The starting design is a nanobody that lies against a largely helical face of its target, an NYN domain-containing protein from a candidate division WOR-3 bacterium. The structures and outcomes described here are computed predictions that no experiment has verified.

Target sequence: MYLIDGYNLLYQFEKDLKKEEINEKRERLISLLKDYCEKRKKKGWIFFDVKSIPLALLPQKIQKSEYLKISYTKDADLAIINLLENTKDITKYTVISSDRKICDYAQRRGFKVLNSQKFKNLLIDFLKGISKIE

Starting nanobody sequence: QVQLVESGGGLVQAGGTLKLSCAASGSFFSINLIAWYRQAPGKQRELVASIFLNLVIEYADSVKGRFTISKDNAENTLYLRMNSLKPEDTAVYYCKAFLRKNGKYVNYWGQGTQVTVSS

This is the structural model for those sequences.
Amino acid sequence: MYLIDGYNLLYQFEKDLKKEEINEKRERLISLLKDYCEKRKKKGWIFFDVKSIPLALLPQKIQKSEYLKISYTKDADLAIINLLENTKDITKYTVISSDRKICDYAQRRGFKVLNSQKFKNLLIDFLKGISKIE
Amino acid sequence: QVQLVESGGGLVQAGGTLKLSCAASGSFFSINLIAWYRQAPGKQRELVASIFLNLVIEYADSVKGRFTISKDNAENTLYLRMNSLKPEDTAVYYCKAFLRKNGKYVNYWGQGTQVTVSS
Repeated sequence: MYLIDGYNLLYQFEKDLKKEEINEKRERLISLLKDYCEKRKKKGWIFFDVKSIPLALLPQKIQKSEYLKISYTKDADLAIINLLENTKDITKYTVISSDRKICDYAQRRGFKVLNSQKFKNLLIDFLKGISKIE
Repeated sequence: QVQLVESGGGLVQAGGTLKLSCAASGSFFSINLIAWYRQAPGKQRELVASIFLNLVIEYADSVKGRFTISKDNAENTLYLRMNSLKPEDTAVYYCKAFLRKNGKYVNYWGQGTQVTVSS
């Protein structure tokens, strides 16, 4: 299962993301991830920090489809670290982040880590691949 | 449905500038990829420039630093500004939109606009 640092990945696509654009771009990333995880037959769990979401636009805390679970939490980093702490099976999760704290913790515990820029490139390659099929 | 109409092609001397436009009917906000392609006589159609997820811009190596892709969401228009044009840039230029519709990925193509660069 992928454990995905949501905003860390989202900011790989746009470094100066305006507040009014966040909700649209987040939902597009979620839609792409649903299709990617389904095609790869590998489940994902993405975490977003609610501190960057206006209260009136706050979605339900947990959303899920067959291949992707979405969580909105007070501290996405802590949520991911707690999941890694609660298992001895280092094959259970692959961590998707470029946050040094998360990556260093996961690697010291023996979990597989894939940085967000590399994972962004995999998503772009996936989108390019399907765009050539009519 | 999305319809794409290219304009702004024509004859230009080498070193010149052109600006292509692609007018879209329908919403760009649902588009996963919008791009310019070109096809020279006797060659395969090739990617020139693209915008992924309204965020990530990519260029073919042959046009980097000379061409600029942009969009105007208010006008539903994609642009390609072409500077320092070369005879090798002579081609029919196509606009493409790639989007998810009804759970299916669909490509929409424009009719093309001719660009001719003379030496």

Residues are numbered sequentially along each chain, without an antibody numbering scheme. In the nanobody's CDR2, Phe52, Leu53, Leu55 and Val56 together cover a hydrophobic patch that includes the target's Phe13, Leu32, Ile124 and Leu127, while Glu58 pairs with the target's Lys128. In CDR3, Phe98 and Tyr105 rest against the target's Ile130, Arg100 forms a salt bridge with its Asp35, and Lys96 and Asn107 hydrogen-bond to the backbone of its Ser131. CDR1 meets the target's Arg28 and Leu127.

Each variant is compared with the template, the best design so far. Mutations are always in the nanobody.

## Leu53Asn and Lys96Gln

Together, Leu53Asn and Lys96Gln are predicted to make the nanobody bind worse. In the template, Leu53 packs against the target's Phe13, Leu32 and Leu127, and Lys96 hydrogen-bonds to its Ser131 backbone. The variant cannot be placed with confidence. A polar amide probably suits the hydrophobic patch poorly, but either mutation could be responsible, and neither is kept.

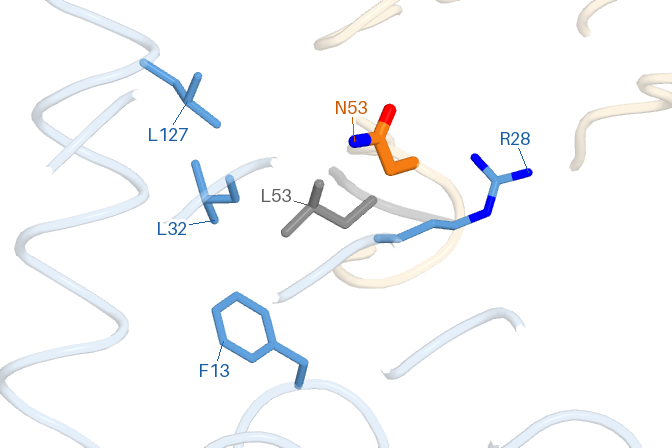
Leu53Asn beside Phe13, Arg28, Leu32 and Leu127, with the old side chain in gray, the new one in orange and the target's residues in blue. Each close-up shows one of several predicted models, with close polar atoms joined by dashes; the text goes by what most predictions agree on, which may be fewer bonds.

## Glu58Tyr

The predicted effect of Glu58Tyr is neutral. Glutamate forms a salt bridge with the target's Lys128, whereas tyrosine only grazes that residue. The ion pair seems to contribute little, as is common where water competes for charged groups. The template keeps Glu58.

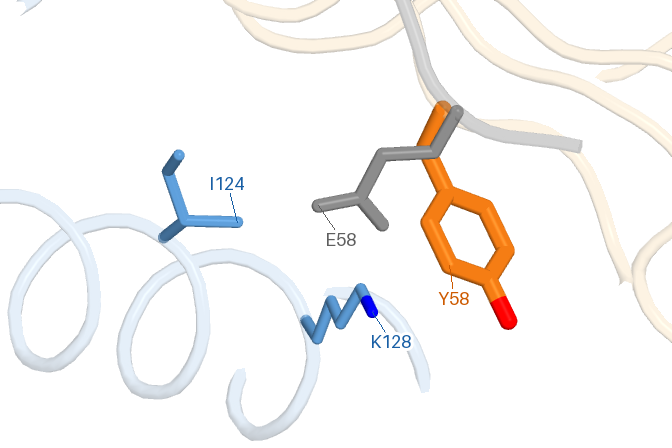
Glu58Tyr with the target's Ile124 and Lys128.

## Asn32Gln

With Asn32Gln, in CDR1, binding is expected to hold. Both side chains lean on the target's Leu127. Glutamine carries the same amide one carbon farther out but finds no new partner, and the template is unchanged.

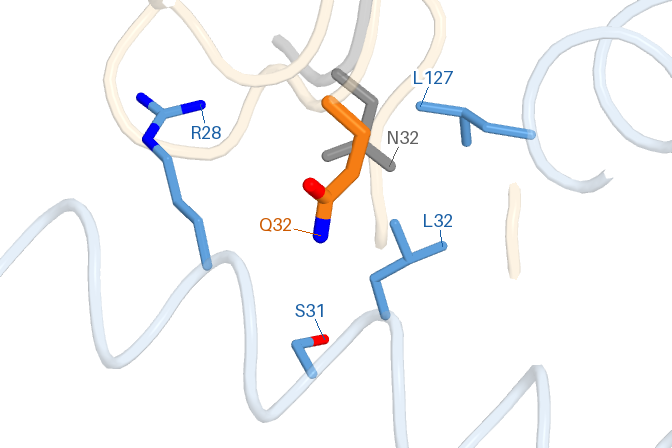
Asn32Gln with the target's Arg28, Ser31, Leu32 and Leu127.

## Leu55Ile

Leu55Ile leaves the nanobody binding about as well in the model. Leucine touches the target's Phe13, Glu14 and Lys25, while isoleucine, which branches closer to the backbone, retains only Phe13. That hydrophobic contact may be enough here. The mutation is not adopted.

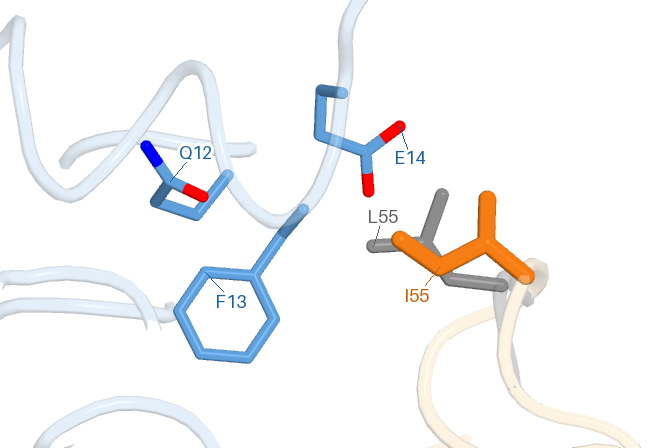
Leu55Ile near the target's Gln12, Phe13 and Glu14, with the old binder laid onto the new pose.

## Phe29Lys

Phe29Lys has a neutral computed effect on binding. This CDR1 position makes a backbone hydrogen bond to the target's Arg28, which survives the exchange. Lysine also lies against the target's Glu24, though without a salt bridge or an evident benefit. The template keeps Phe29.

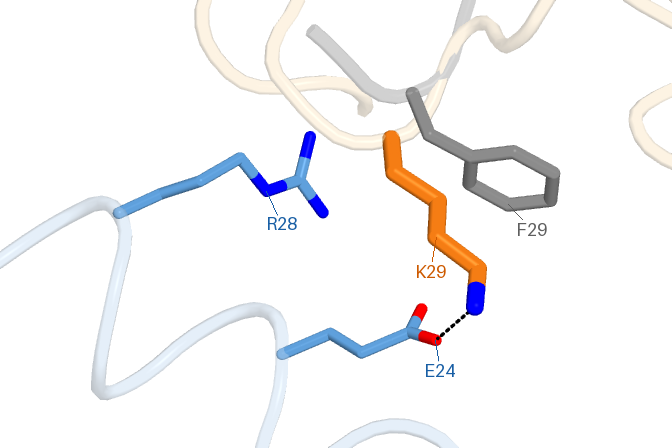
Phe29Lys with the target's Glu24 and Arg28.

## Tyr105Ala

For Tyr105Ala, the prediction is that binding worsens. The tyrosine packs against the target's Ile130 and Asp35 and also hydrogen-bonds to Asp35. Alanine has neither the ring nor the hydroxyl, and the model no longer settles on a reliable pose. The lost surface, the lost hydrogen bond or both may explain this, and Tyr105 stays.

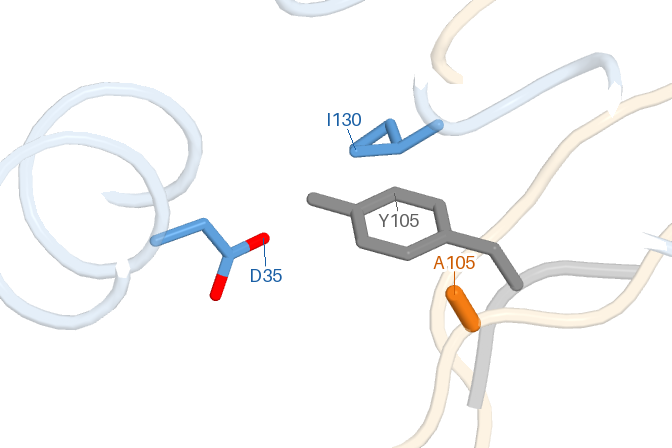
Tyr105Ala with the target's Asp35 and Ile130.

## Tyr105Arg

Tyr105Arg is predicted to make the nanobody a weaker binder. Arginine could in principle pair with the target's Asp35, but no dependable pose emerges. Taken with the alanine result, this suggests that a flexible, charged chain cannot replace the ring lying on the target's Ile130. The variant is set aside.

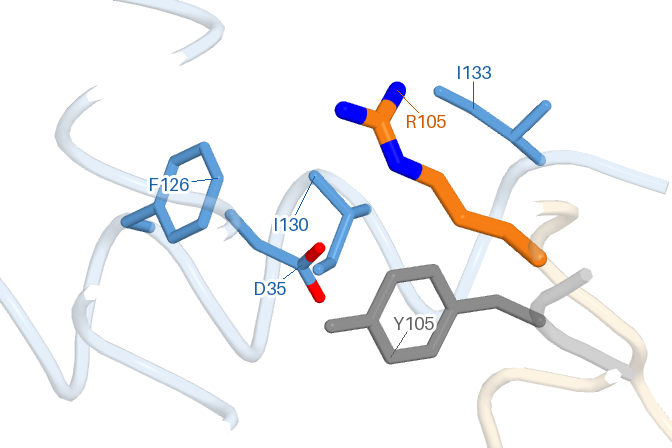
Tyr105Arg with the target's Asp35, Phe126, Ile130 and Ile133.

## Leu33Ile

The modelled effect of Leu33Ile is favorable for binding. Leucine at this CDR1 position only brushes the target's Ser131, whereas isoleucine packs against its Leu127. The two side chains are isomers, so the gain probably comes from shape, with the shifted branch bringing nonpolar surface onto the hydrophobic patch. This variant becomes the template.

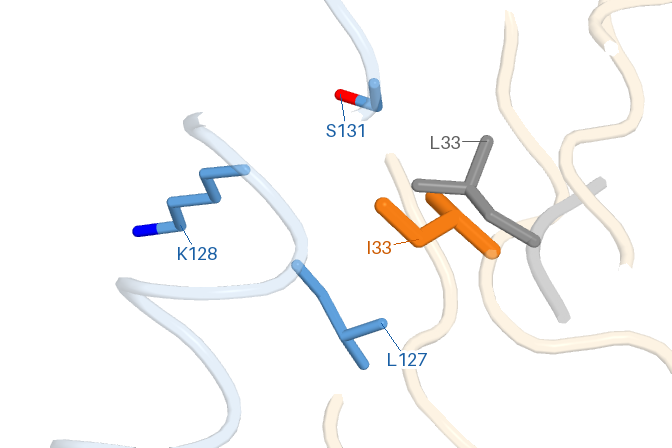
Leu33Ile with the target's Leu127, Lys128 and Ser131.

## Phe98Trp

With Phe98Trp, predicted binding declines. Phenylalanine rests on the target's Ile130 and Ser131, but tryptophan keeps only Ser131. The nanobody's Ile33 gains contact with both, and its Asn54 gains a backbone hydrogen bond to the target's Lys25. Meanwhile, Asn32, Phe52 and Leu53 lose their packing on the target's Leu127, Ile124 and Phe13, respectively. The larger ring appears to shift the nanobody on the hydrophobic patch, and Phe98 is retained.

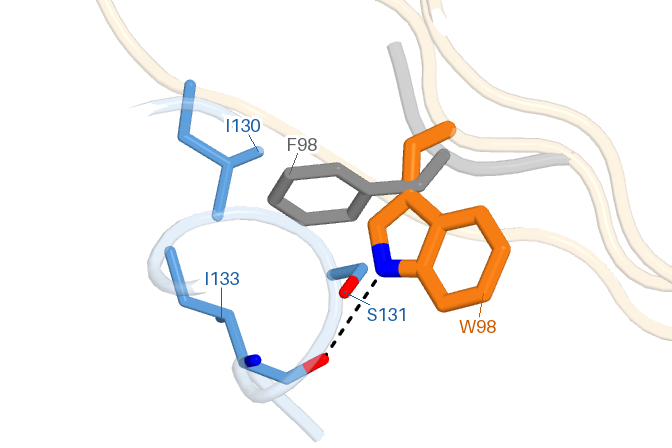
Phe98Trp near the target's Ile130, Ser131 and Ile133, with the old binder laid onto the new pose.

## Leu55Arg

Leu55Arg makes little difference to how well the nanobody is expected to bind. In the current template, leucine touches the target's Phe13 and Glu14. Arginine keeps Phe13 and reaches the target's Lys15, bringing like charges close, while the nanobody's Leu53 gains a backbone hydrogen bond to the target's Arg28. These changes may offset one another, and the template stands.

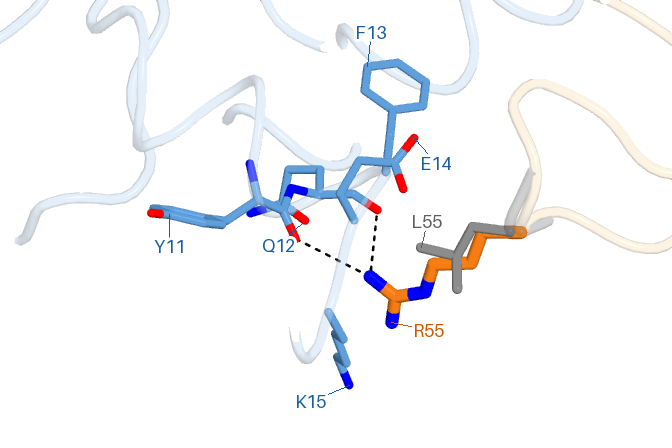
Leu55Arg beside the target's Tyr11, Gln12, Phe13, Glu14 and Lys15.

## Leu53Asp

The predicted effect of Leu53Asp is strongly unfavorable. Leucine fits among the target's Phe13, Leu32 and Leu127, and with aspartate the position of the nanobody becomes uncertain. Burying a carboxylate among nonpolar side chains would strip away its water with little in return. This single mutation supports the earlier suspicion that position 53 needs to be hydrophobic, and Leu53 stays.

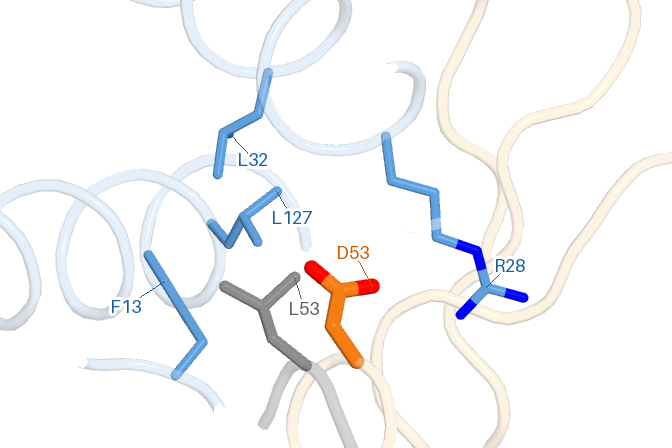
Leu53Asp with the target's Phe13, Arg28, Leu32 and Leu127.

## Phe98Thr and Tyr105Val

When Phe98Thr is combined with Tyr105Val, computed binding falls sharply. Both rings ordinarily pack on the target's Ile130, with Phe98 also meeting its Ser131 and Tyr105 its Asp35. The variant yields no trustworthy pose. The short, branched replacements probably cannot cover that surface, although their shares of the loss cannot be separated. Both are discarded.

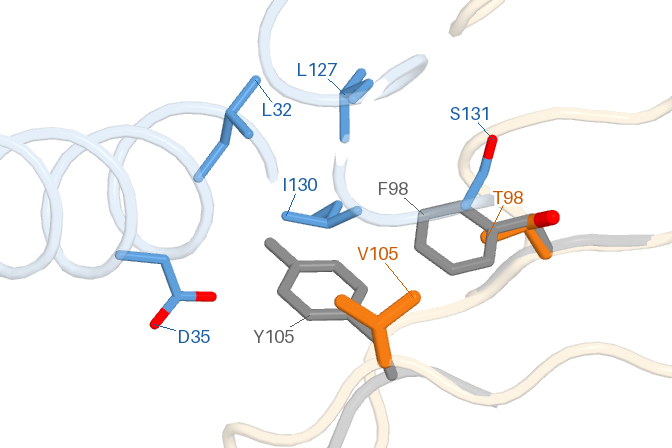
Phe98Thr and Tyr105Val near the target's Leu32, Asp35, Leu127, Ile130 and Ser131, with the variant laid onto the earlier design's pose.

## Phe98Gln

Phe98Gln makes the nanobody bind less well in the model. A flexible, polar side chain replaces the ring on the target's Ile130 and Ser131, and the complex cannot be modelled confidently. Since tryptophan also does worse, the site seems to need both the nonpolar character and the size of phenylalanine. The template is unchanged.

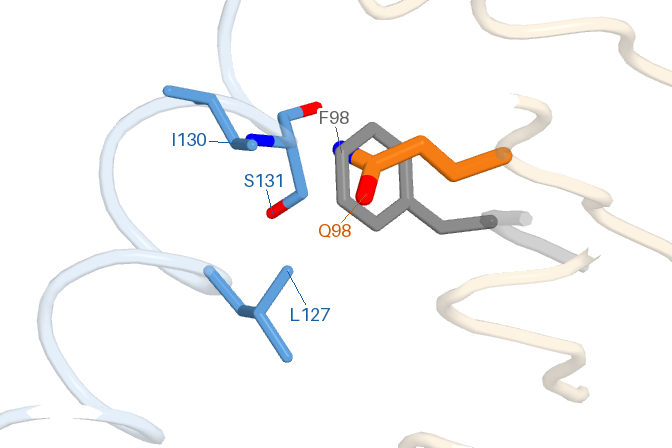
Phe98Gln with the target's Leu127, Ile130 and Ser131.

## Phe29Ser and Leu55Met

The joint effect of Phe29Ser and Leu55Met is predicted to be favorable. In this comparison, position 29 only skims the target's Glu24 and Arg28 with either side chain. Methionine keeps leucine's contacts with the target's Phe13 and Glu14 and adds its Leu10 and Lys25, although the nanobody's Val56 loses contact with the target's Ile124. The reach of methionine's unbranched chain is a plausible explanation, but neither mutation is tested alone. Both enter the template.

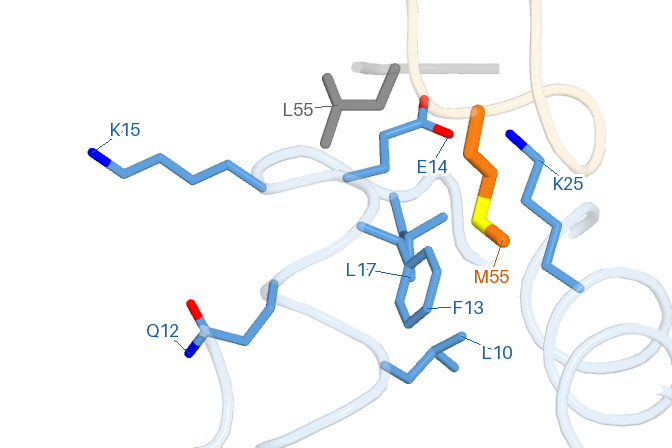
Leu55Met with the target's Leu10, Phe13, Glu14, Leu17 and Lys25.

## Lys96Glu

For Lys96Glu, binding is expected to weaken. Lysine donates a hydrogen bond to the backbone of the target's Ser131, whereas glutamate makes no stable contact. The nanobody's Asn107 also loses its bond to that backbone. A carboxylate cannot donate to a backbone carbonyl, and it may unsettle the neighboring interaction too. Lys96 is retained.

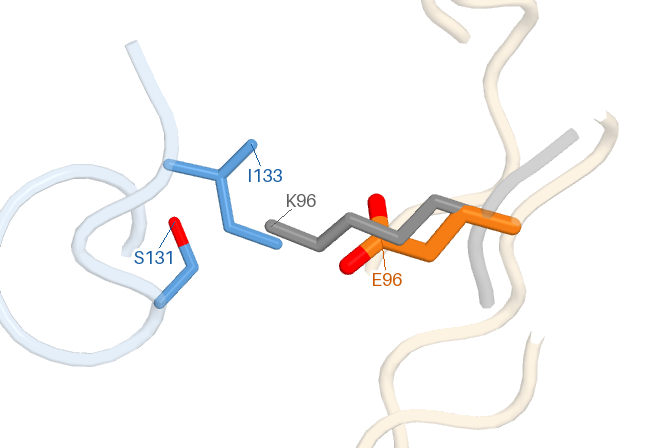
Lys96Glu with the target's Ser131 and Ile133.

## Asn32Arg

Asn32Arg is predicted to make the nanobody bind much better. In this template, asparagine packs on the target's Leu127 and hydrogen-bonds to its Arg28. Arginine gives up that bond but keeps Leu127, hydrogen-bonds to the target's Ser31 and forms a salt bridge with its Asp35. The nanobody's Phe52, Asn54 and Arg100 also gain packing on the target's Leu127, Arg28 and Asp35, respectively. Since glutamine brought no gain earlier, arginine's greater reach and positive charge are the likely causes. This variant becomes the template.

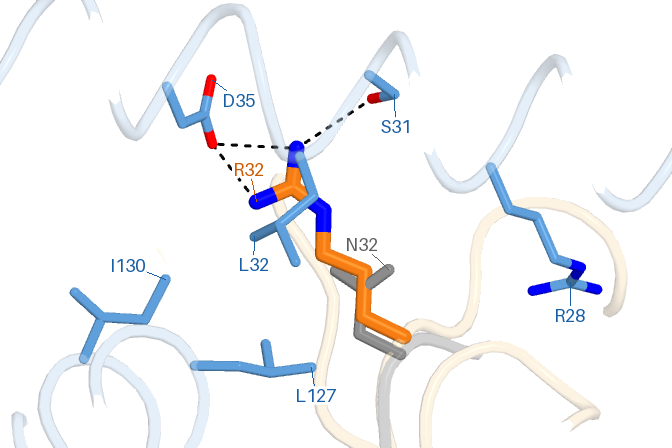
Asn32Arg with the target's Arg28, Ser31, Leu32, Asp35, Leu127 and Ile130.

## What the target asks of a binder

The best design carries Phe29Ser, Asn32Arg, Leu33Ile and Leu55Met. Its interface is modelled with confidence, and its predicted binding is far better than that of the starting design.

Final nanobody sequence: QVQLVESGGGLVQAGGTLKLSCAASGSFSSIRIIAWYRQAPGKQRELVASIFLNMVIEYADSVKGRFTISKDNAENTLYLRMNSLKPEDTAVYYCKAFLRKNGKYVNYWGQGTQVTVSS

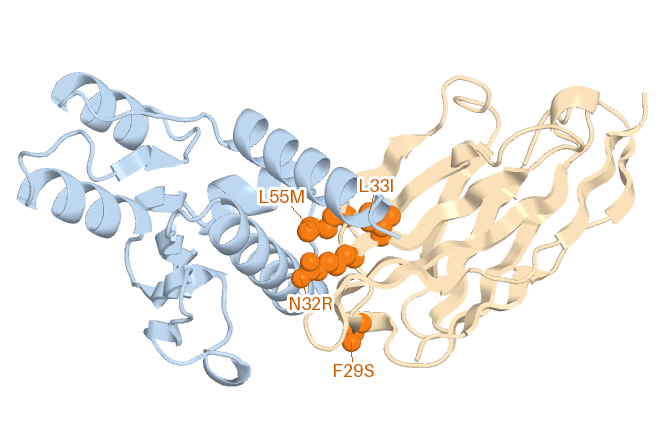
The whole final complex, with the target in pale blue, the nanobody in pale orange and the side chains that differ from the start as orange spheres.

The predictions favor closely fitted nonpolar side chains on the target's hydrophobic helical surface. The nanobody's Leu53 sits among the target's Phe13, Leu32 and Leu127, flanked by Phe52 and Val56, which are not varied here. Isoleucine at position 33 adds packing on Leu127, and the rings of Phe98 and Tyr105 cover the target's Ile130.

Around this core, the predictions favor arginine at position 32, which joins Arg100 in pairing with the target's Asp35. Lysine is preferred to glutamate at position 96, although its bond to the target's Ser131 is not evident in the final model. Positions 29, 55 and 58 are more forgiving, with Ser29 and Met55 favored as a pair.

The changes to avoid, on these predictions, are a charged or probably any polar residue at position 53, a bulkier or polar replacement for Phe98, loss of the ring at position 105, and a negative charge at position 96.